# Editing an antibody against a bacterial elongation factor-like protein

The target is a bacterial translation elongation factor-like protein, possibly a single domain of it: MGRVVAFFRIPVVAVIKVARGARLKTGDAIRIKGHTTDLKLTVSSLQVNHQSVPEAGPRDEVGLKVPSRARRGDRVYLPPA

The starting binder is an antibody Fv: VH: EVQLVESGGGLIQPGGSLRLSCAASGLTLSDNNMHWVRQAPGKGLEWVSVLTSKGKTNYADSVKGRFTISRNNSKNTLYLQMNSLRAEDTAIYYCARQSYTLLASWGQGTLVTVSS VL: DIQMTQSPSSVSASVGDRVTITCRASQGIGYELAWYQQKPGKAPQLLIYAADLLQSGVPPRFSGSGSGTDFTLTITSLQPEDFASYYCQQMDDNLIMTFGGGTKVEIK

Folding the sequences together gives this model.
Amino acid sequence: MGRVVAFFRIPVVAVIKVARGARLKTGDAIRIKGHTTDLKLTVSSLQVNHQSVPEAGPRDEVGLKVPSRARRGDRVYLPPA
Amino acid sequence: EVQLVESGGGLIQPGGSLRLSCAASGLTLSDNNMHWVRQAPGKGLEWVSVLTSKGKTNYADSVKGRFTISRNNSKNTLYLQMNSLRAEDTAIYYCARQSYTLLASWGQGTLVTVSS
Amino acid sequence: DIQMTQSPSSVSASVGDRVTITCRASQGIGYELAWYQQKPGKAPQLLIYAADLLQSGVPPRFSGSGSGTDFTLTITSLQPEDFASYYCQQMDDNLIMTFGGGTKVEIK
């Protein structure tokens, strides 16, 4: 689980704060859901500290490509570990 | 680790030409949008140009038609060809890597002085 | 084109002071605003992105806030290494970047 903390229109990327006890890796199926948002995607790439990584751990701020706008506070649903 | 190293600066007369180089390591230039930003002595930062991963370019109005951004993928090197140089082009020139809508990595710069 | 108006242009401050720097965009830019720190003779370094997210390694005495047109960078307890120039920046849809005019933070 995580939450969206920022969105960049170029290159259409959401920045996610990964929850305590959670991990996110390339290939994961995720859902980003909020009041105006419902996005389902497979994680194609992850950036931590503006560099590509295969996995992000708890409390990391992670950039990932999304198909459309996400909003601050949207929840991220991860597959069971 | 990402490193960007500029070179090719120097003293040149007005109307002259220089080519700046930016050698990159720890990243592949063709996968990144790359920028040139300059700073005249004692002045602020001024955006100059971008070359996208897909090969598209854009330029500040002040340099359009005189400067050309390019890269050599096999050398992993970015270039700025500067023609018809003017005194107001005197600056430190930085290359920088775009992340999102910002510049996450900067070189240390190369000084270009245009003076009679 | 989007203009970025930064103020003040300089500030004299003592170690331990609270410093506030503002940046105003000529039209709404959401929160896609970056702050850079530049020490004398050095390249700029990313300090804050998305208006309020600290770059890795940036001390927590730095903070950012704002959205739309008005943005603020705050240093809550100025340290000797913080005497530098600070710039805000945005990027438009044509990949043109605009920087604020800069703020030089100097020893009082």

Numbering runs sequentially along each chain. H: and L: mark the antibody's heavy and light chains, and unprefixed residues belong to the target.

The site spans several strands and their loops. Phe8, Val13 and Val15 offer a hydrophobic surface, with His50 and Glu61 nearby, while Arg9 and Arg72 present positive charge to the light chain. All structures and binding effects here are computed, and none has been tested experimentally.

## Round 1: L:A50Y + L:L95V

L:Ala50 in CDR-L2 rests against Phe8 and hydrogen-bonds to Arg72 through its own backbone. L:Leu95 in CDR-L3 grazes Ile10. What happens when the first grows and the second shrinks?

Prediction: The pair weakens binding, and no reliable pose emerges. Tyrosine may crowd Phe8, but the two edits' effects cannot be separated.

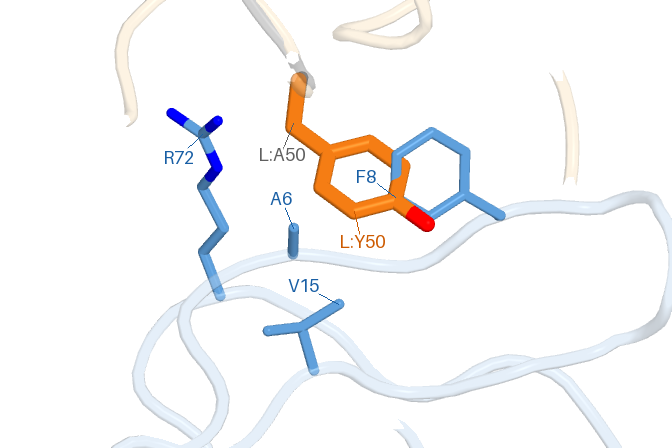
L:A50Y overlaid on the earlier pose near Phe8 and Arg72, with the old side chain gray, the new one orange and target residues blue. In every panel, a dashed line is a polar contact in that particular model; the description keeps to bonds found in a majority of the models.

## Round 2: L:Y49L

Framework residue L:Tyr49 lies against Phe8 and His50 and hydrogen-bonds to Glu61. Can leucine stand in?

Prediction: The variant binds far more weakly, and its placement is uncertain. Leucine lacks both the ring and the hydroxyl, and either loss could matter.

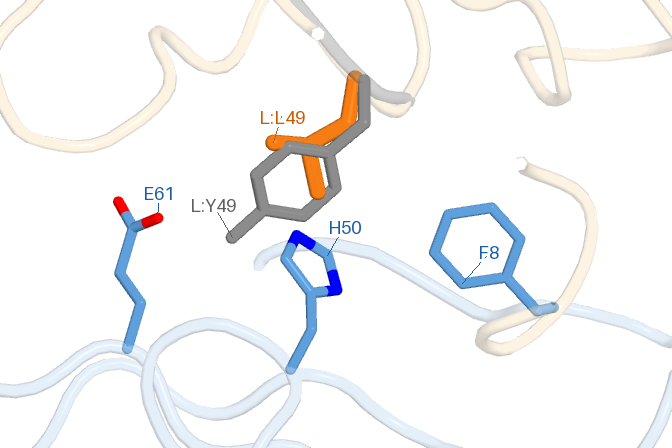
L:Y49L overlaid on the earlier pose beside Phe8, His50 and Glu61.

## Round 3: H:Y100N

H:Tyr100 in CDR-H3 contacts Phe8, Val13, Val15, His50 and Gly63. How does a small polar residue fare here?

Prediction: The calculation disfavors it. The antibody adopts a different pose, where H:Asn100 only brushes Met1, Gly21 and Leu78 through Pro80. The broad ring probably anchors the original arrangement.

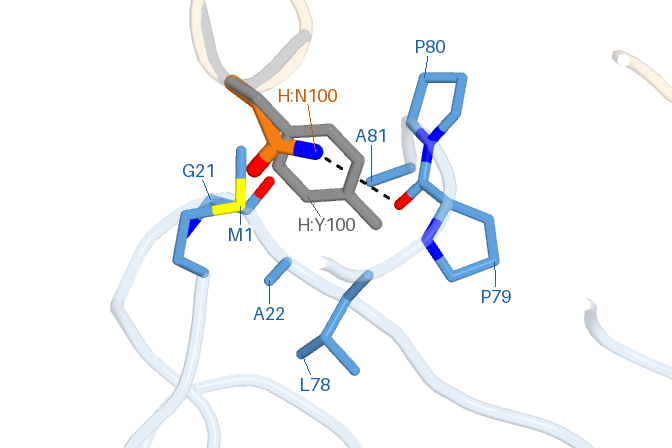
H:Y100N in superimposed models, with Met1, Gly21 and Leu78 through Ala81.

## Round 4: H:L102I

H:Leu102 in CDR-H3 lightly touches Phe8 and His50. What does its isomer do?

Prediction: Binding is much weaker, with no dependable pose. Such faint contacts do not explain the loss, though branching next to the backbone might disturb the loop.

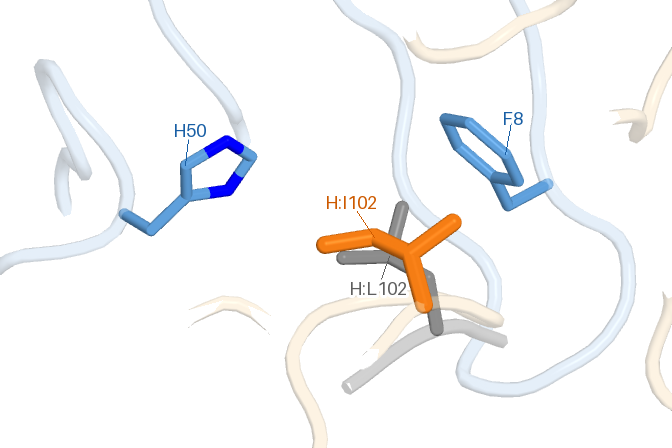
H:L102I beside Phe8 and His50.

## Round 5: L:G30D

L:Gly30 in CDR-L1 has no lasting contact with the target. What comes of adding an acidic side chain?

Prediction: The edit strengthens binding and enters the working design. L:Asp30 just reaches Arg69, while L:Ala50 loses its packing against Phe8. Attraction to the arginine-rich surface is a plausible cause.

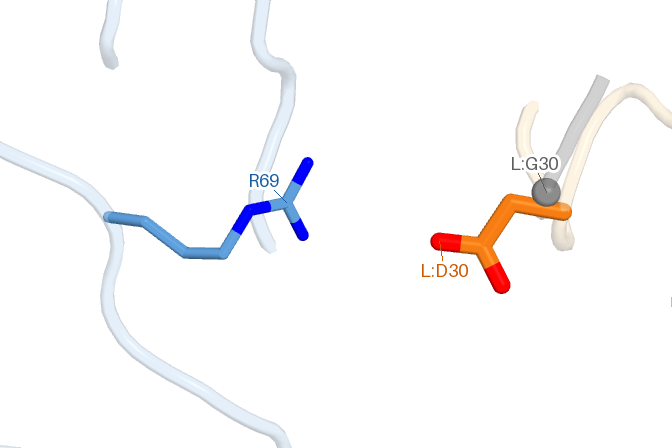
L:G30D near Arg69.

## Round 6: L:Y31E

At the start, neighboring L:Tyr31 leans on Ala6 and Arg72 and hydrogen-bonds to the backbone of Phe7. How does glutamate compare?

Prediction: This variant binds more tightly and becomes the working design. L:Glu31 merely skims Arg72, but L:Glu32 gains packing against Arg9 and L:Ala50 returns to Phe8. Complementary charge and better seating of nearby residues may outweigh the lost ring.

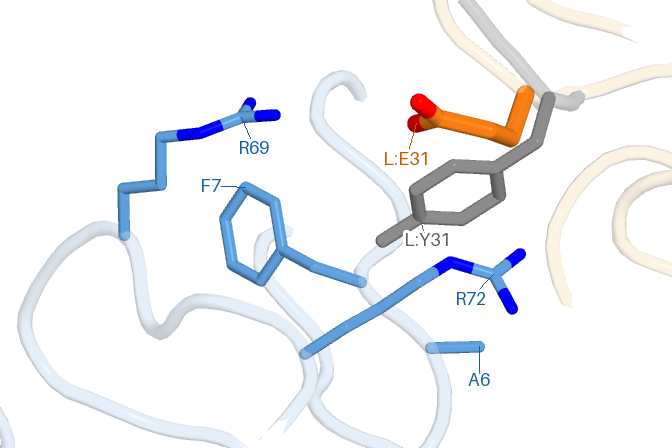
L:Y31E with Ala6, Phe7, Arg69 and Arg72.

## Round 7: H:R97E

H:Arg97 in CDR-H3 donates a hydrogen bond to the backbone of His50. What if its charge is reversed?

Prediction: Binding weakens. H:Glu97 makes no persistent contact, probably because it is shorter and cannot donate to a backbone carbonyl.

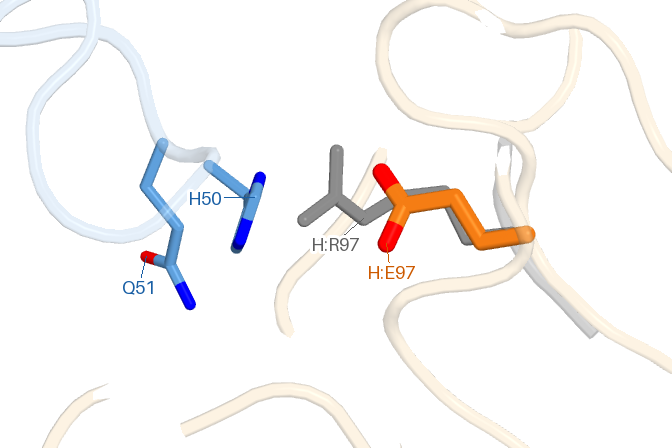
H:R97E near His50 and Gln51.

## Round 8: L:L53N

L:Leu53 in CDR-L2 sits against Val5. Will a polar residue of similar size serve?

Prediction: The calculation strongly disfavors it. L:Asn53 only grazes Val5, Ala6 and Arg72, although L:Tyr49 gains packing against Phe8. An amide is likely a poor partner for valine's nonpolar side chain.

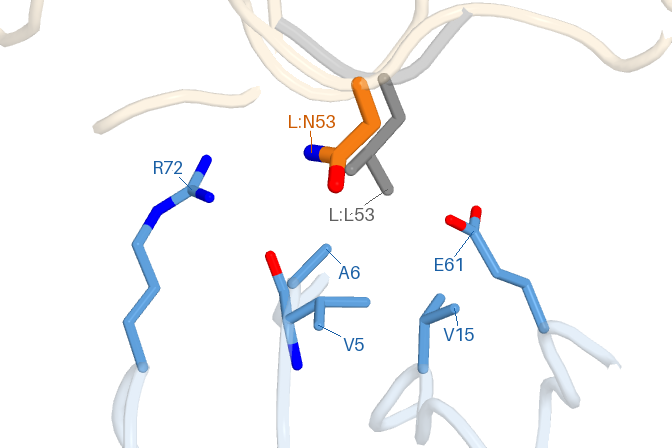
L:L53N among Val5, Ala6, Val15, Glu61 and Arg72.

## Round 9: L:D52N

L:Asp52 in CDR-L2 forms a salt bridge with Arg72. What follows from neutralizing it?

Prediction: Binding tightens, and the working design takes the edit. L:Asn52 keeps only a light touch on Arg72, while H:Arg97 gains packing against His50. The contacts offer no clear explanation, though with two acids added to CDR-L1, this charge may have become unhelpful.

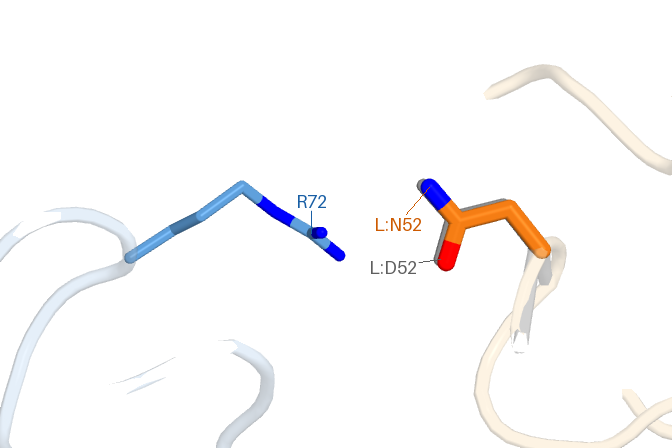
L:D52N beside Arg72.

## Round 10: H:L102V

In the working design, H:Leu102 is nestled against Phe8. How does the shorter valine do?

Prediction: It binds more weakly. H:Val102 has no consistent target contact. Valine and isoleucine both branch next to the backbone, so leucine's shape seems to matter beyond its hydrophobicity.

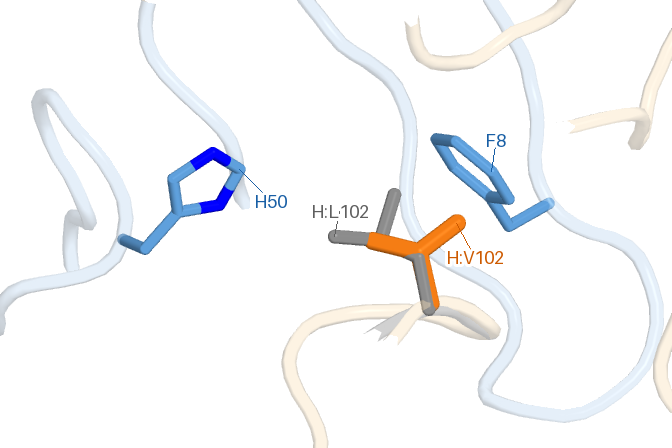
H:L102V with Phe8 and His50.

## Round 11: L:N52R + L:D93K

L:Asn52 brushes Arg72, and L:Asp93 in CDR-L3 makes a salt bridge with Arg9. What happens when both become positive?

Prediction: The calculation favors the pair, and both join the working design. L:Arg52 hydrogen-bonds to the backbone of Val5 and lies against Arg72 despite their like charges. L:Lys93 just touches Ile10.

Elsewhere, L:Glu31 gains a salt bridge with Arg72, and L:Glu32 gains one with Arg9 plus a hydrogen bond to the backbone of Ile10. Packing is lost between H:Arg97 and His50 and between L:Met91 and Ile10. The target's arginines may now pair better with CDR-L1, but neither edit can be credited alone.

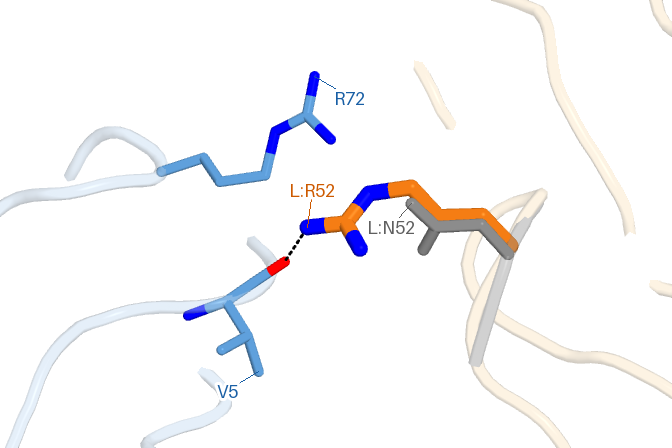
L:N52R with Val5 and Arg72.

## Round 12: L:E31W

L:Glu31 now forms a salt bridge with Arg72. Can a large aromatic residue take its place?

Prediction: The swap weakens binding. L:Trp31 finds no stable contact. Glutamate is favored over both tyrosine and tryptophan here, suggesting that charge counts for more than bulk.

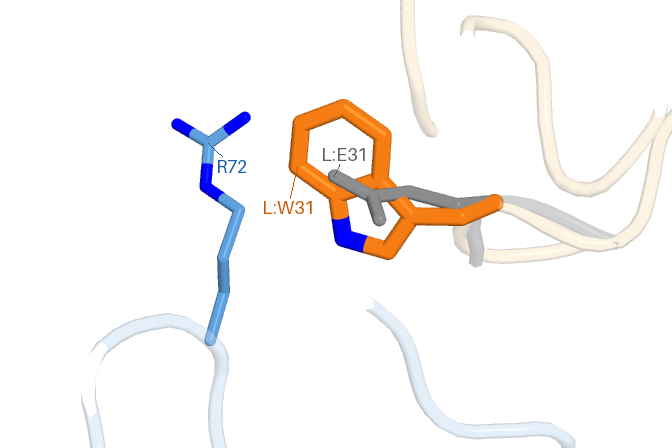
L:E31W near Arg72.

## Round 13: L:S56F

L:Ser56 in CDR-L2 sits just within reach of Asn49. What does a phenyl ring change?

Prediction: Binding is about the same, so serine stays. L:Phe56 does settle against Asn49, but a ring on a polar residue at the site's edge may add little.

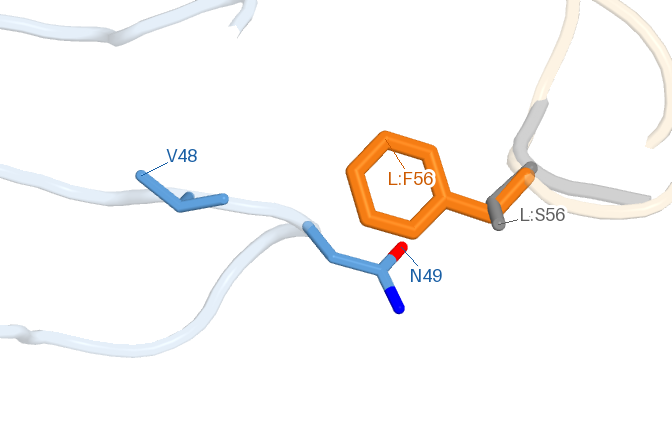
L:S56F beside Val48 and Asn49.

## Round 14: H:N33Y

H:Asn33 in CDR-H1 makes no sustained target contact. Does a larger side chain make a difference?

Prediction: Binding is essentially unchanged, and the edit is not kept. H:Tyr33 also fails to engage the target, which probably lies too far away.

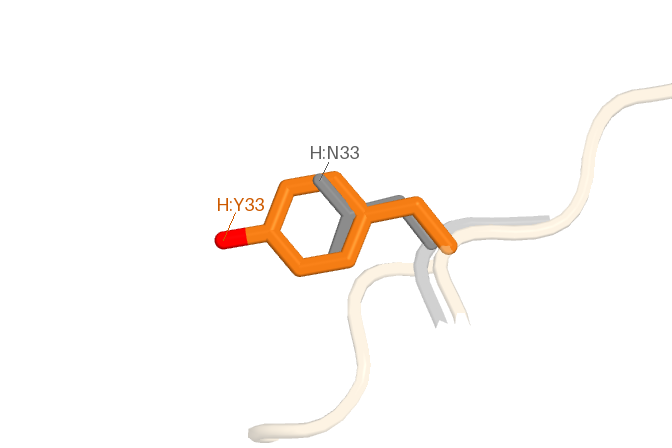
H:N33Y, with no target residue close enough to draw.

## Round 15: L:D30G

L:Asp30 now presses against Arg9 and forms a salt bridge with Arg69. What does restoring glycine do?

Prediction: The antibody binds far more weakly. The pose shifts, L:Gly30 has no lasting contact, and L:Glu32 loses its hydrogen bond to Ile10's backbone. The aspartate appears to help hold the whole loop against the target.

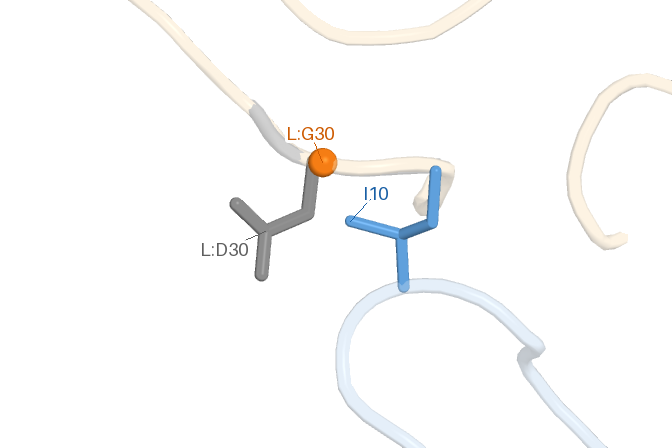
L:D30G in superimposed models, near Ile10.

## What this target wants from a binder

The best design comes from round 11 and carries L:G30D + L:Y31E + L:D52R + L:D93K relative to the start. Its interface is modelled with confidence, and it is predicted to bind far more tightly than the original.

Final sequence: VH: EVQLVESGGGLIQPGGSLRLSCAASGLTLSDNNMHWVRQAPGKGLEWVSVLTSKGKTNYADSVKGRFTISRNNSKNTLYLQMNSLRAEDTAIYYCARQSYTLLASWGQGTLVTVSS VL: DIQMTQSPSSVSASVGDRVTITCRASQGIDEELAWYQQKPGKAPQLLIYAARLLQSGVPPRFSGSGSGTDFTLTITSLQPEDFASYYCQQMDKNLIMTFGGGTKVEIK

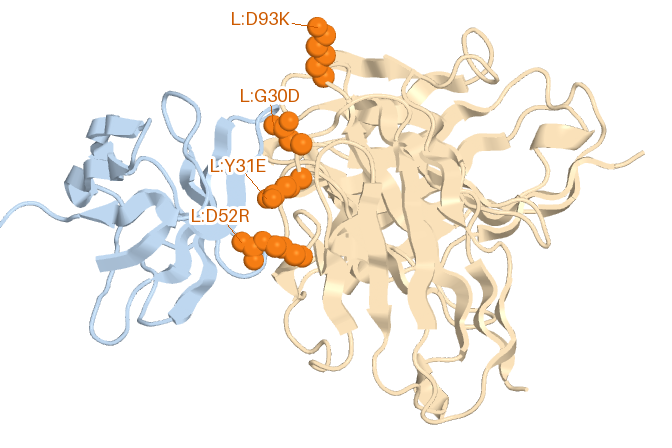
The final complex, with the target pale blue, the binder pale orange and the changed side chains as orange spheres.

The predictions favor an acidic CDR-L1, with L:Asp30, L:Glu31 and L:Glu32 facing Arg69, Arg72 and Arg9, respectively. That preference is local: asparagine is favored over aspartate at L:52, and L:Arg52 with L:Lys93 is favored further as a pair.

Around Phe8 and His50, the models prefer the aromatic H:Tyr100 and L:Tyr49, leucine at H:102, and the long hydrogen-bond donor H:Arg97. Val5 is best met by the nonpolar L:Leu53. H:Ser99 and L:Gln55 also hydrogen-bond to His50, though neither is varied here.

The calculations argue against shrinking those two tyrosines, putting isoleucine or valine at H:102, making L:53 polar, reversing the charge at H:97, or giving up the acids at L:30 and L:31. Added aromatic bulk at L:56 or H:33 brings no predicted benefit.